User: The target is an ASPIC/UnbV domain-containing protein from Gammaproteobacteria, possibly a single domain of it, and the binder is a nanobody.

Target sequence: MVRVRTTVQDQVIKIQDSNMDTKFNSLLWHDAQLLSISIDRSNAGNNDIITFVIKWPDGNQNNIVFNDCYLFDARMNFGVVSEESILEAICLDEGVQIPDIKSKWQSLEVTLDDLRCYRIITNSTNSQIDIYALSYALS

Starting nanobody: DVQLVESGGGVVQPGGSLRLSCVASGYTFSSYIMGWYRQAPGKEREKVAHIFGNHRTQYADSAKGRFTISRDESKNTVYLQMNSLRPEDTAAYYCRALEPLYFRGYWGQGTLVTVSS

Backbone model:
């Protein structure tokens, strides 16, 4: 389903409760452009931050900042001259590598209840990007 | 190895406050997840709070709203501010340092907190 964003500024979508999947999933992902990915490891383990720069179909641009990242699992197909357009993106709260990550941290009695997998699939290059993080923010 | 020295325990009346301190020896204090645990007589040790290197915190339900964990990187010290203390908070309180790189934890010797009238 394609969700058309109005002119309303919805730039501060915050994930605070059980509706986090819905808020992420409601962004206008289809035909958005992934312009860049940056990974900040300058304070590894304490501040693992992944930032996507996204140009939305309406022409607006945001940074999507994934906070407290635990795993970045990306398969990207390069060499094709095309915009990196997004086919779909989804926030997953179970399955994939979430149980394995949670299990590893349980030995230290650290719970990762907010851990989600943010999956992004591009249509132009068929890349798949999975970001495992505790939260994200638009800026 | 990391050494942890707790202090600040004592006897306090219900409704009172205490601040526990834990000084950590080691070169990479900012890389540790620091925590406070407690063990009341005859009970299992339980997590009270964790604080991450980026200062994100987690609290047990019994501590939320009354206890505050904090850390001071310049002093290699973690604190537990305990307010509105109740008799059921009586326990030995232990500092814990978690070393995520190796999935290891270290314990302090503990400091005793007694809440009684």

Where do they meet?

Reply: The site centers on the target's helical K104 and W105 and the loop from S107 to L112, with R5, N46, D68, Y70 and L134 alongside. Numbering is sequential along each chain, without an antibody scheme. All structures and binding outcomes here are computed, and none has been tested experimentally.

User: Does the F103N variant bind more tightly than the starting nanobody?

Reply: Yes, it is predicted to bind more tightly, and it becomes the best design so far. In CDR3, F103 rests against the target's K104, W105 and L108. Asparagine trades that packing for a hydrogen bond to the target's S107, which may suit this polar spot on the loop.

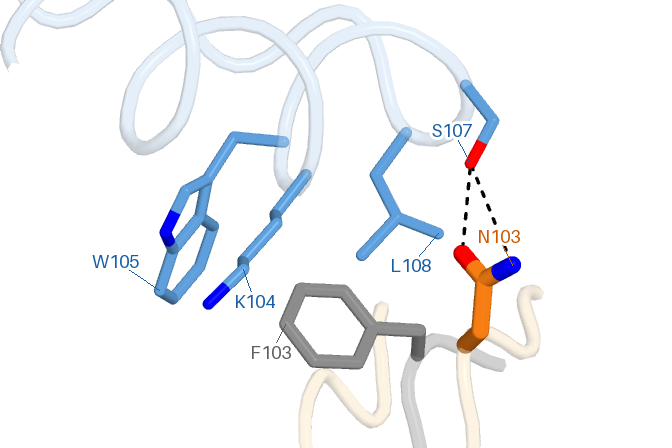
F103N beside target K104, W105, S107 and L108, with the old side chain gray, the new one orange and target residues blue. Dashes in these pictures mark polar contacts in a single prediction; some don't hold up in repeat predictions, and the text doesn't count them.

User: Would Q58E be a step backward?

Reply: No, it is a large predicted step forward, and it is kept. Q58 in CDR2 hydrogen-bonds to the backbone of target T111. Glutamate bonds to the backbone of both T111 and L112, reaches the T111 side chain and lies against V110. Its carboxylate probably suits this cluster of hydrogen-bond donors. Meanwhile, target E109 gains contact with binder H50 and loses a hydrogen bond to binder Y37.

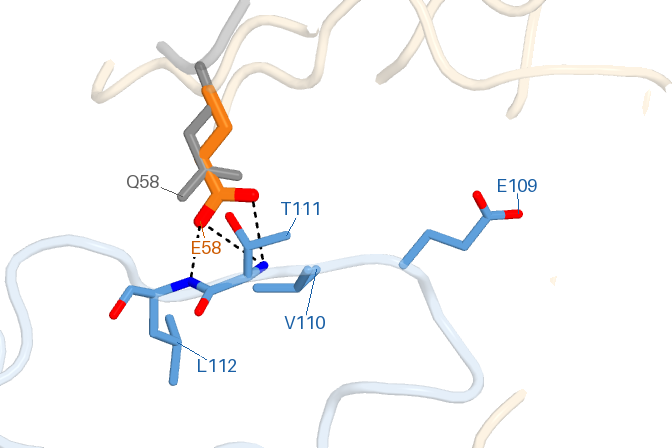
Q58E beside target E109, V110, T111 and L112.

User: Is E58I an upgrade?

Reply: No, it is a severe predicted downgrade, so E58 stays. No reliable bound arrangement emerges. Isoleucine's side chain cannot form glutamate's hydrogen bonds with target T111 and L112, which is the likely cause.

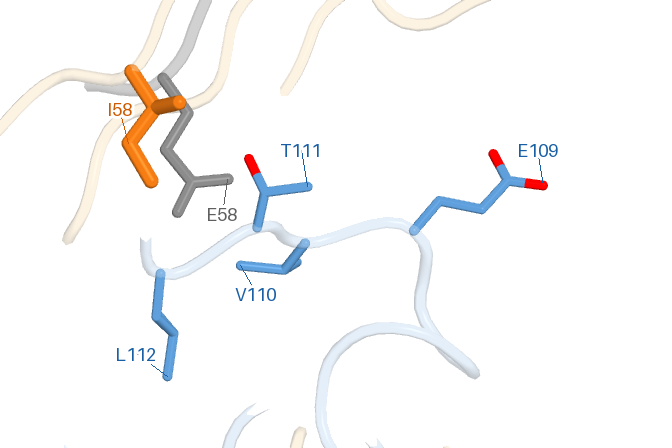
E58I with the target loop from E109 to L112.

User: True or false: S30T would boost affinity.

Reply: False; predicted affinity stays level, and S30 remains. Either side chain at this CDR1 position only grazes target N46, so the added methyl group seems to have little to act on.

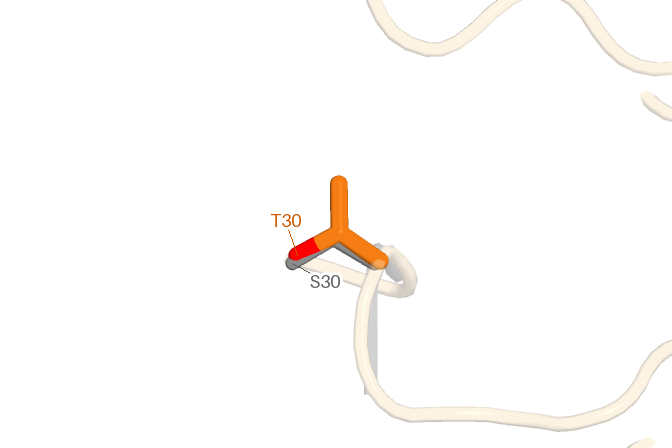
S30T, with the old binder overlaid on the new pose and no target residue near enough to draw.

User: Compare the variant carrying S31K, H55R and N103W with the best design so far: which binds more tightly?

Reply: The variant does, by prediction, and all three substitutions carry forward. Binder positions 31 in CDR1 and 55 in CDR2 make no lasting target contact before or after. W103 gives up the hydrogen bond to target S107 and spreads across K104, W105 and L108. Its broad ring may cover that patch better than the original phenylalanine, but the gain cannot be assigned to one substitution.

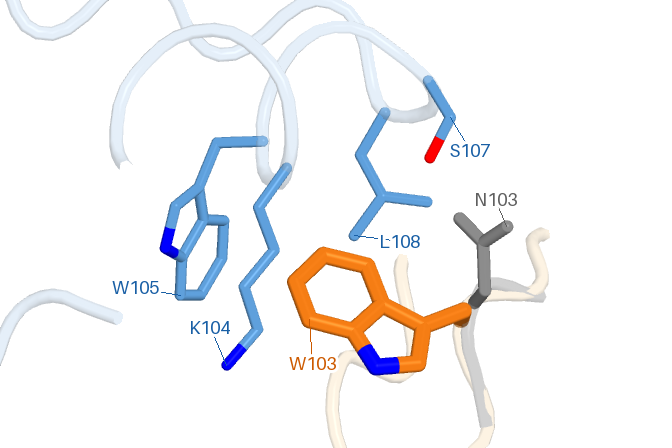
N103W near target K104, W105, S107 and L108, with the old binder overlaid on the new pose.

User: How does the combination of S30Q, H50N and N54Q look for binding?

Reply: Poor; modelled binding deteriorates sharply, and the variant is dropped. Beforehand, binder S30 brushes target N46, while H50 and N54 in CDR2 respectively lean on target E109 and hydrogen-bond to D68. The variant has no dependable pose. Disturbed CDR2 contacts are a plausible cause, though the three effects cannot be separated.

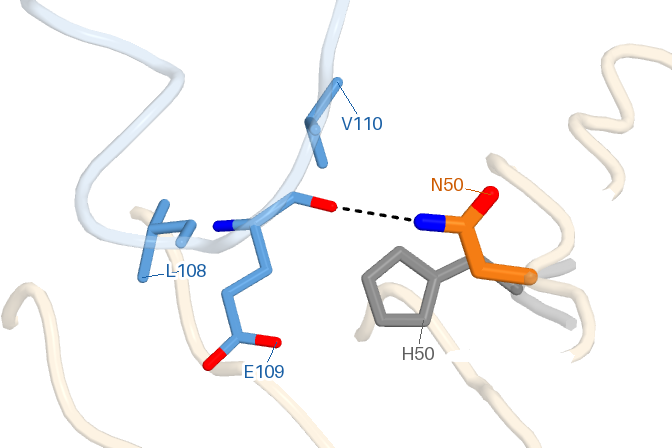
H50N beside target L108, E109 and V110.

User: Does the F52Q variant bind more tightly than the best design so far?

Reply: No, it is expected to bind far less tightly, so F52 stays. This CDR2 ring sits against target V110, and with glutamine the nanobody cannot be placed with confidence. A flexible polar amide is probably a poor partner for the nonpolar valine.

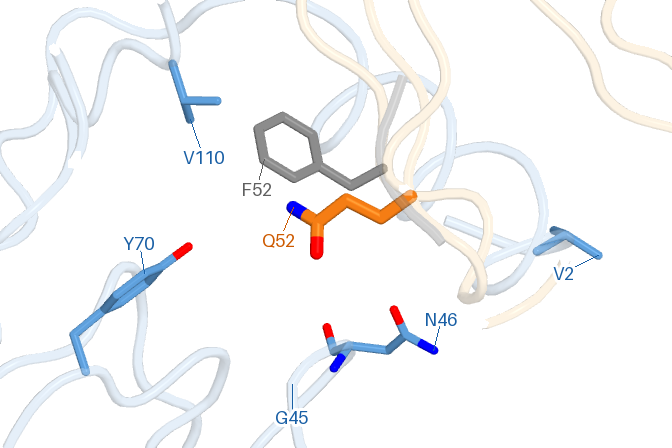
F52Q among target V2, N46, Y70 and V110.

User: Would L98I be a step backward?

Reply: Yes, predicted binding worsens, and L98 is retained. Both side chains at this CDR3 position touch target L108, but nearby binder P100 loses its own contact with L108. Isoleucine branches closer to the backbone and may nudge the loop out of its fit.

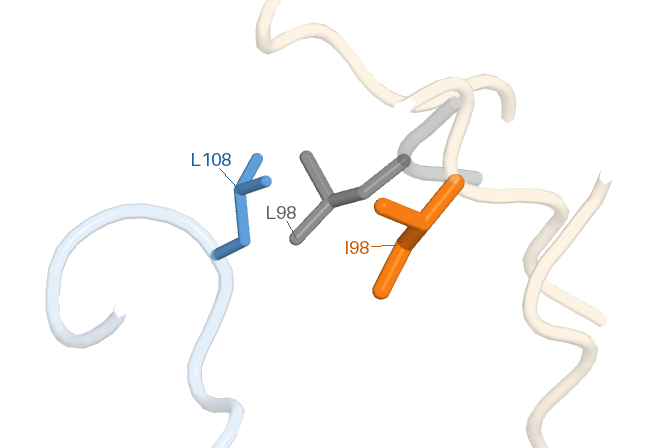
L98I beside target L108.

User: Is the combination of Y32L, F52H and E99I an upgrade?

Reply: No, it is more of a sidegrade in the predictions, and it is not adopted. Binder positions 32 and 99 have no consistent target contact either way. H52 only skims target V110, and the binder loses the E58 bond to L112 and the P100 contact with L108. In exchange, binder H50 meets V110, while binder S30 and Y37 hydrogen-bond to target N46 and E109 respectively. These shifts may cancel, with histidine's flat ring partly standing in for phenylalanine.

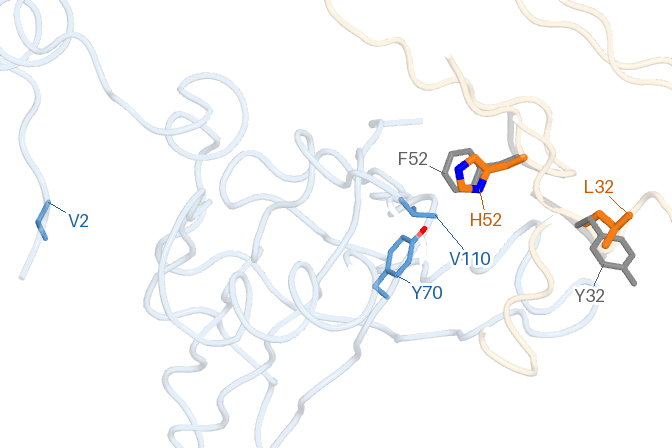
F52H and Y32L with target V2, Y70 and V110.

User: True or false: E58D would raise affinity.

Reply: False; computed affinity falls steeply, so glutamate stays. Aspartate keeps the charge but is one carbon shorter, and it hardly reaches target T111. Glutamate's hydrogen bonds and V110 packing disappear, and new contacts from binder Y37, K47 and H50 do not compensate. Reach appears essential here.

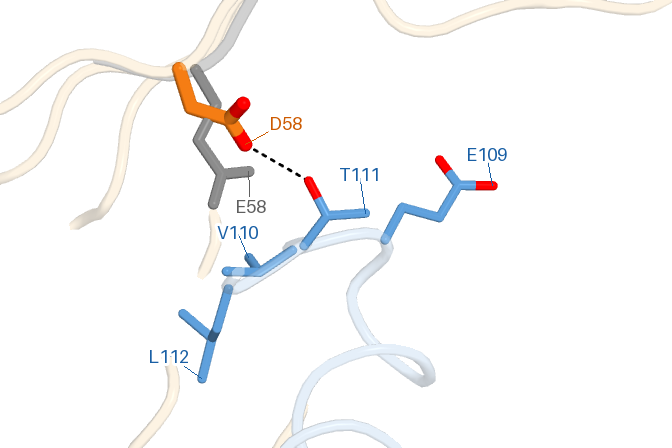
E58D near target E109, V110, T111 and L112.

User: Which binds more tightly, a variant with Y32L, F52H and L98I or the best design so far?

Reply: The best design so far is predicted to, and it stands. Binder L32 makes no steady contact, H52 loosens against target V110, and I98 still touches L108. Among other shifts, binder R56, E58 and P100 lose contacts with target Y70, L112 and L108 respectively. L98I is the likeliest cause, since it is also unfavorable alone.

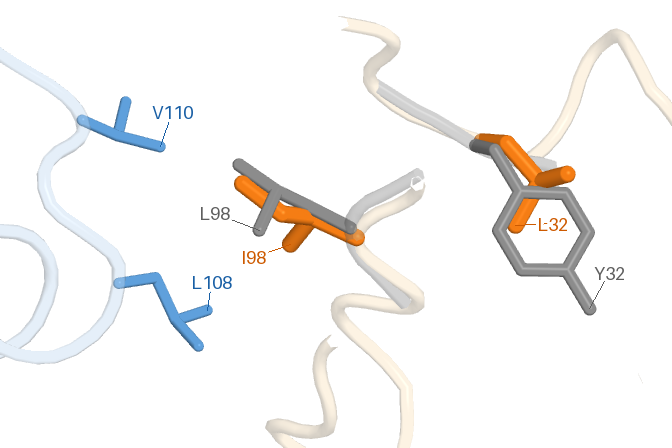
L98I and Y32L with target L108 and V110.

User: How does N54L look for binding?

Reply: Poor; predicted binding deteriorates greatly, and N54 is kept. Asparagine hydrogen-bonds to target D68, whereas leucine finds no stable partner, and binder E58 also slips off V110. A nonpolar side chain presumably offers nothing to the charged aspartate.

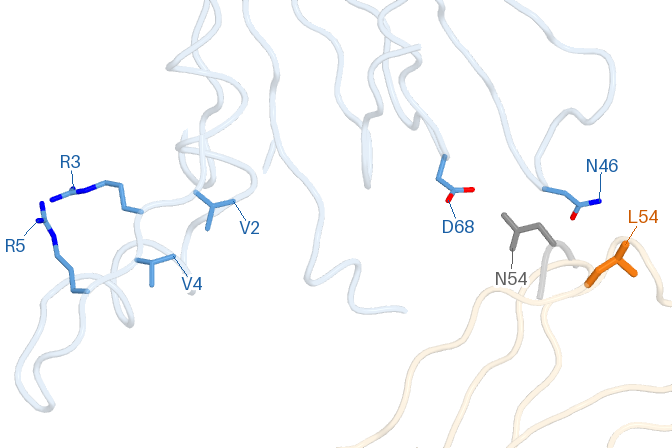
N54L near target R5, N46 and D68.

User: Does the P100V variant bind more tightly than the best design so far?

Reply: No, it is modelled to bind about as tightly, so P100 remains. This CDR3 proline touches target W105 and L108, and valine keeps only W105. Losing the L108 contact therefore seems tolerable, and that loss alone may not explain the L98I result.

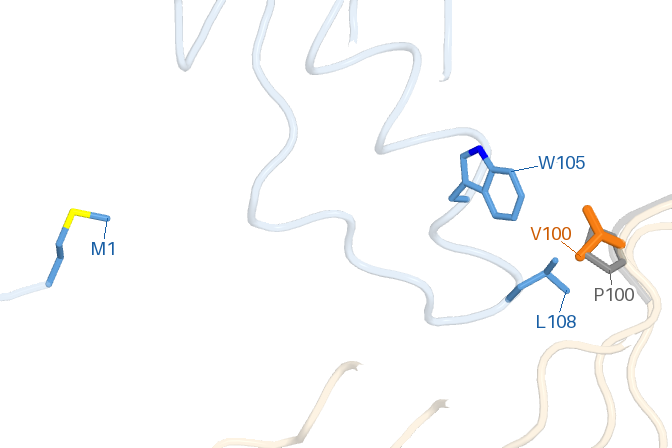
P100V with target M1, W105 and L108.

User: Would F52L be a step backward?

Reply: Yes, predicted binding worsens greatly, and the substitution is rejected. Phenylalanine lies against target V110, but leucine yields no trustworthy pose. Being hydrophobic is apparently not enough, and the tolerated histidine-containing variant suggests that a flat aromatic ring matters.

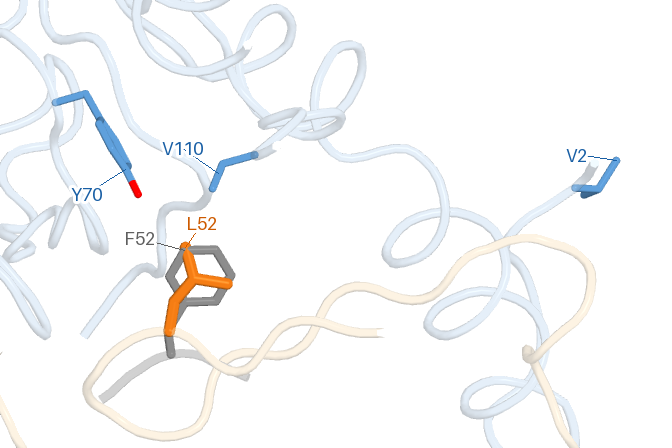
F52L beside target V2, Y70 and V110.

User: Is R56K an upgrade?

Reply: No, it is a predicted downgrade, so R56 stays. In CDR2, arginine hydrogen-bonds to target Y70 and rests on L134. Lysine keeps L134 but swaps the Y70 bond for a salt bridge with target D114. Binder H50 also gains contact with V110, and P100 leaves L108. Arginine's broad, flat tip may fit here in a way that charge alone cannot reproduce.

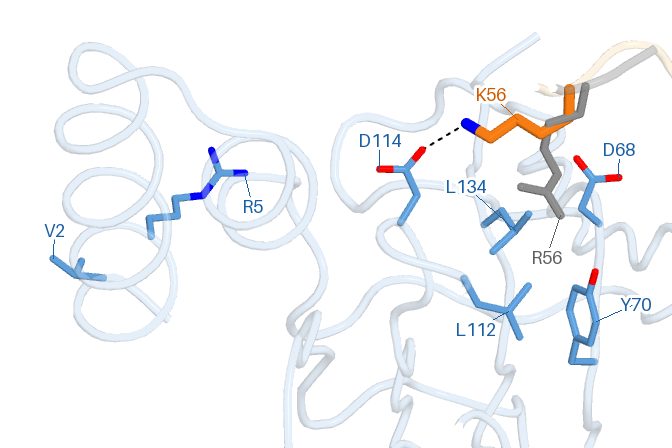
R56K among target D68, Y70, D114 and L134.

User: True or false: R55G, L98I and W103F together would boost affinity.

Reply: False; expected affinity drops sharply, and none is kept. Binder position 55 still has no steady contact, and I98 and F103 touch the same target residues as their predecessors. Binder R56 loses target Y70 and P100 loses L108, although S30 and H50 gain contacts. The drop exceeds that of L98I alone, so the smaller ring or a more flexible CDR2 may contribute, but the contacts do not settle which.

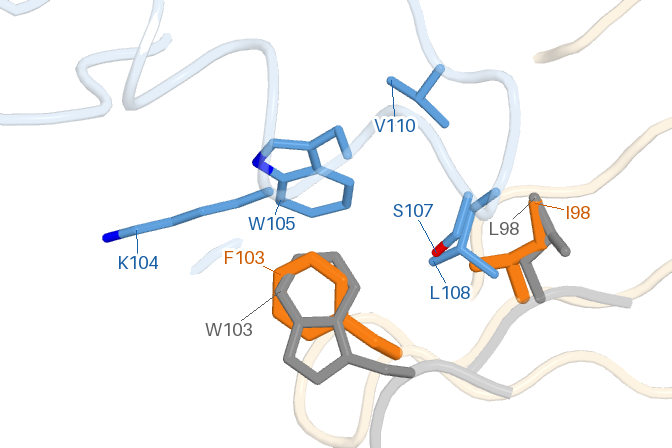
W103F and L98I with target K104, W105, S107, L108 and V110.

User: Compare the N54D variant with the best design so far: which binds more tightly?

Reply: The best design so far does, by a wide predicted margin, and N54 remains. The variant has no convincing bound pose. Asparagine can donate a hydrogen bond to target D68, while the similarly sized aspartate lacks that donor and probably repels it.

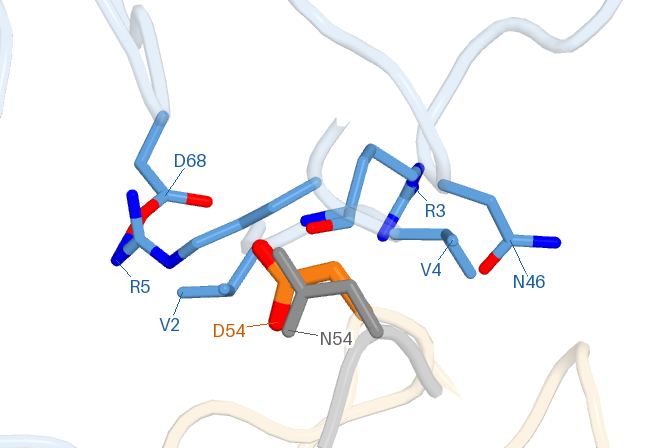
N54D near target R5, N46 and D68, with the variant overlaid on the earlier design's pose.

User: Which design is best overall?

Reply: It is the one carrying S31K, H55R, Q58E and F103W relative to the start. It is predicted to bind far better than the starting nanobody, with moderate confidence in the modelled interface.

Final nanobody: DVQLVESGGGVVQPGGSLRLSCVASGYTFSKYIMGWYRQAPGKEREKVAHIFGNRRTEYADSAKGRFTISRDESKNTVYLQMNSLRPEDTAAYYCRALEPLYWRGYWGQGTLVTVSS

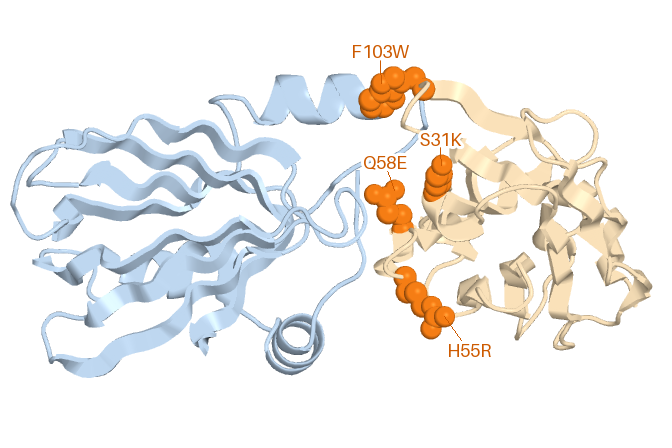
The whole final complex, with the target pale blue, the binder pale orange and side chains that differ from the start as orange spheres.

User: What does this target want from a binder?

Reply: The predictions favor a precise CDR2: glutamate at 58 to reach target T111 and L112, an aromatic ring at 52 against V110, asparagine at 54 to donate a hydrogen bond to D68, and arginine at 56 beside Y70 and L134.

In CDR3, they favor leucine at 98 against target L108. Tryptophan at 103 covers target K104, W105 and L108, though it is supported only in combination, and asparagine there also beats phenylalanine. Binder Y37, K47, H50 and R96 surround target E109, with R96 forming a salt bridge, but none is tested alone. Position 30 tolerates threonine, and 100 tolerates valine.

The predictions argue against a shorter or nonpolar side chain at 58, glutamine or leucine at 52, and an acidic or nonpolar residue at 54. Even conservative substitutions such as E58D, R56K and L98I weaken predicted binding, so length and shape appear to matter alongside chemical class.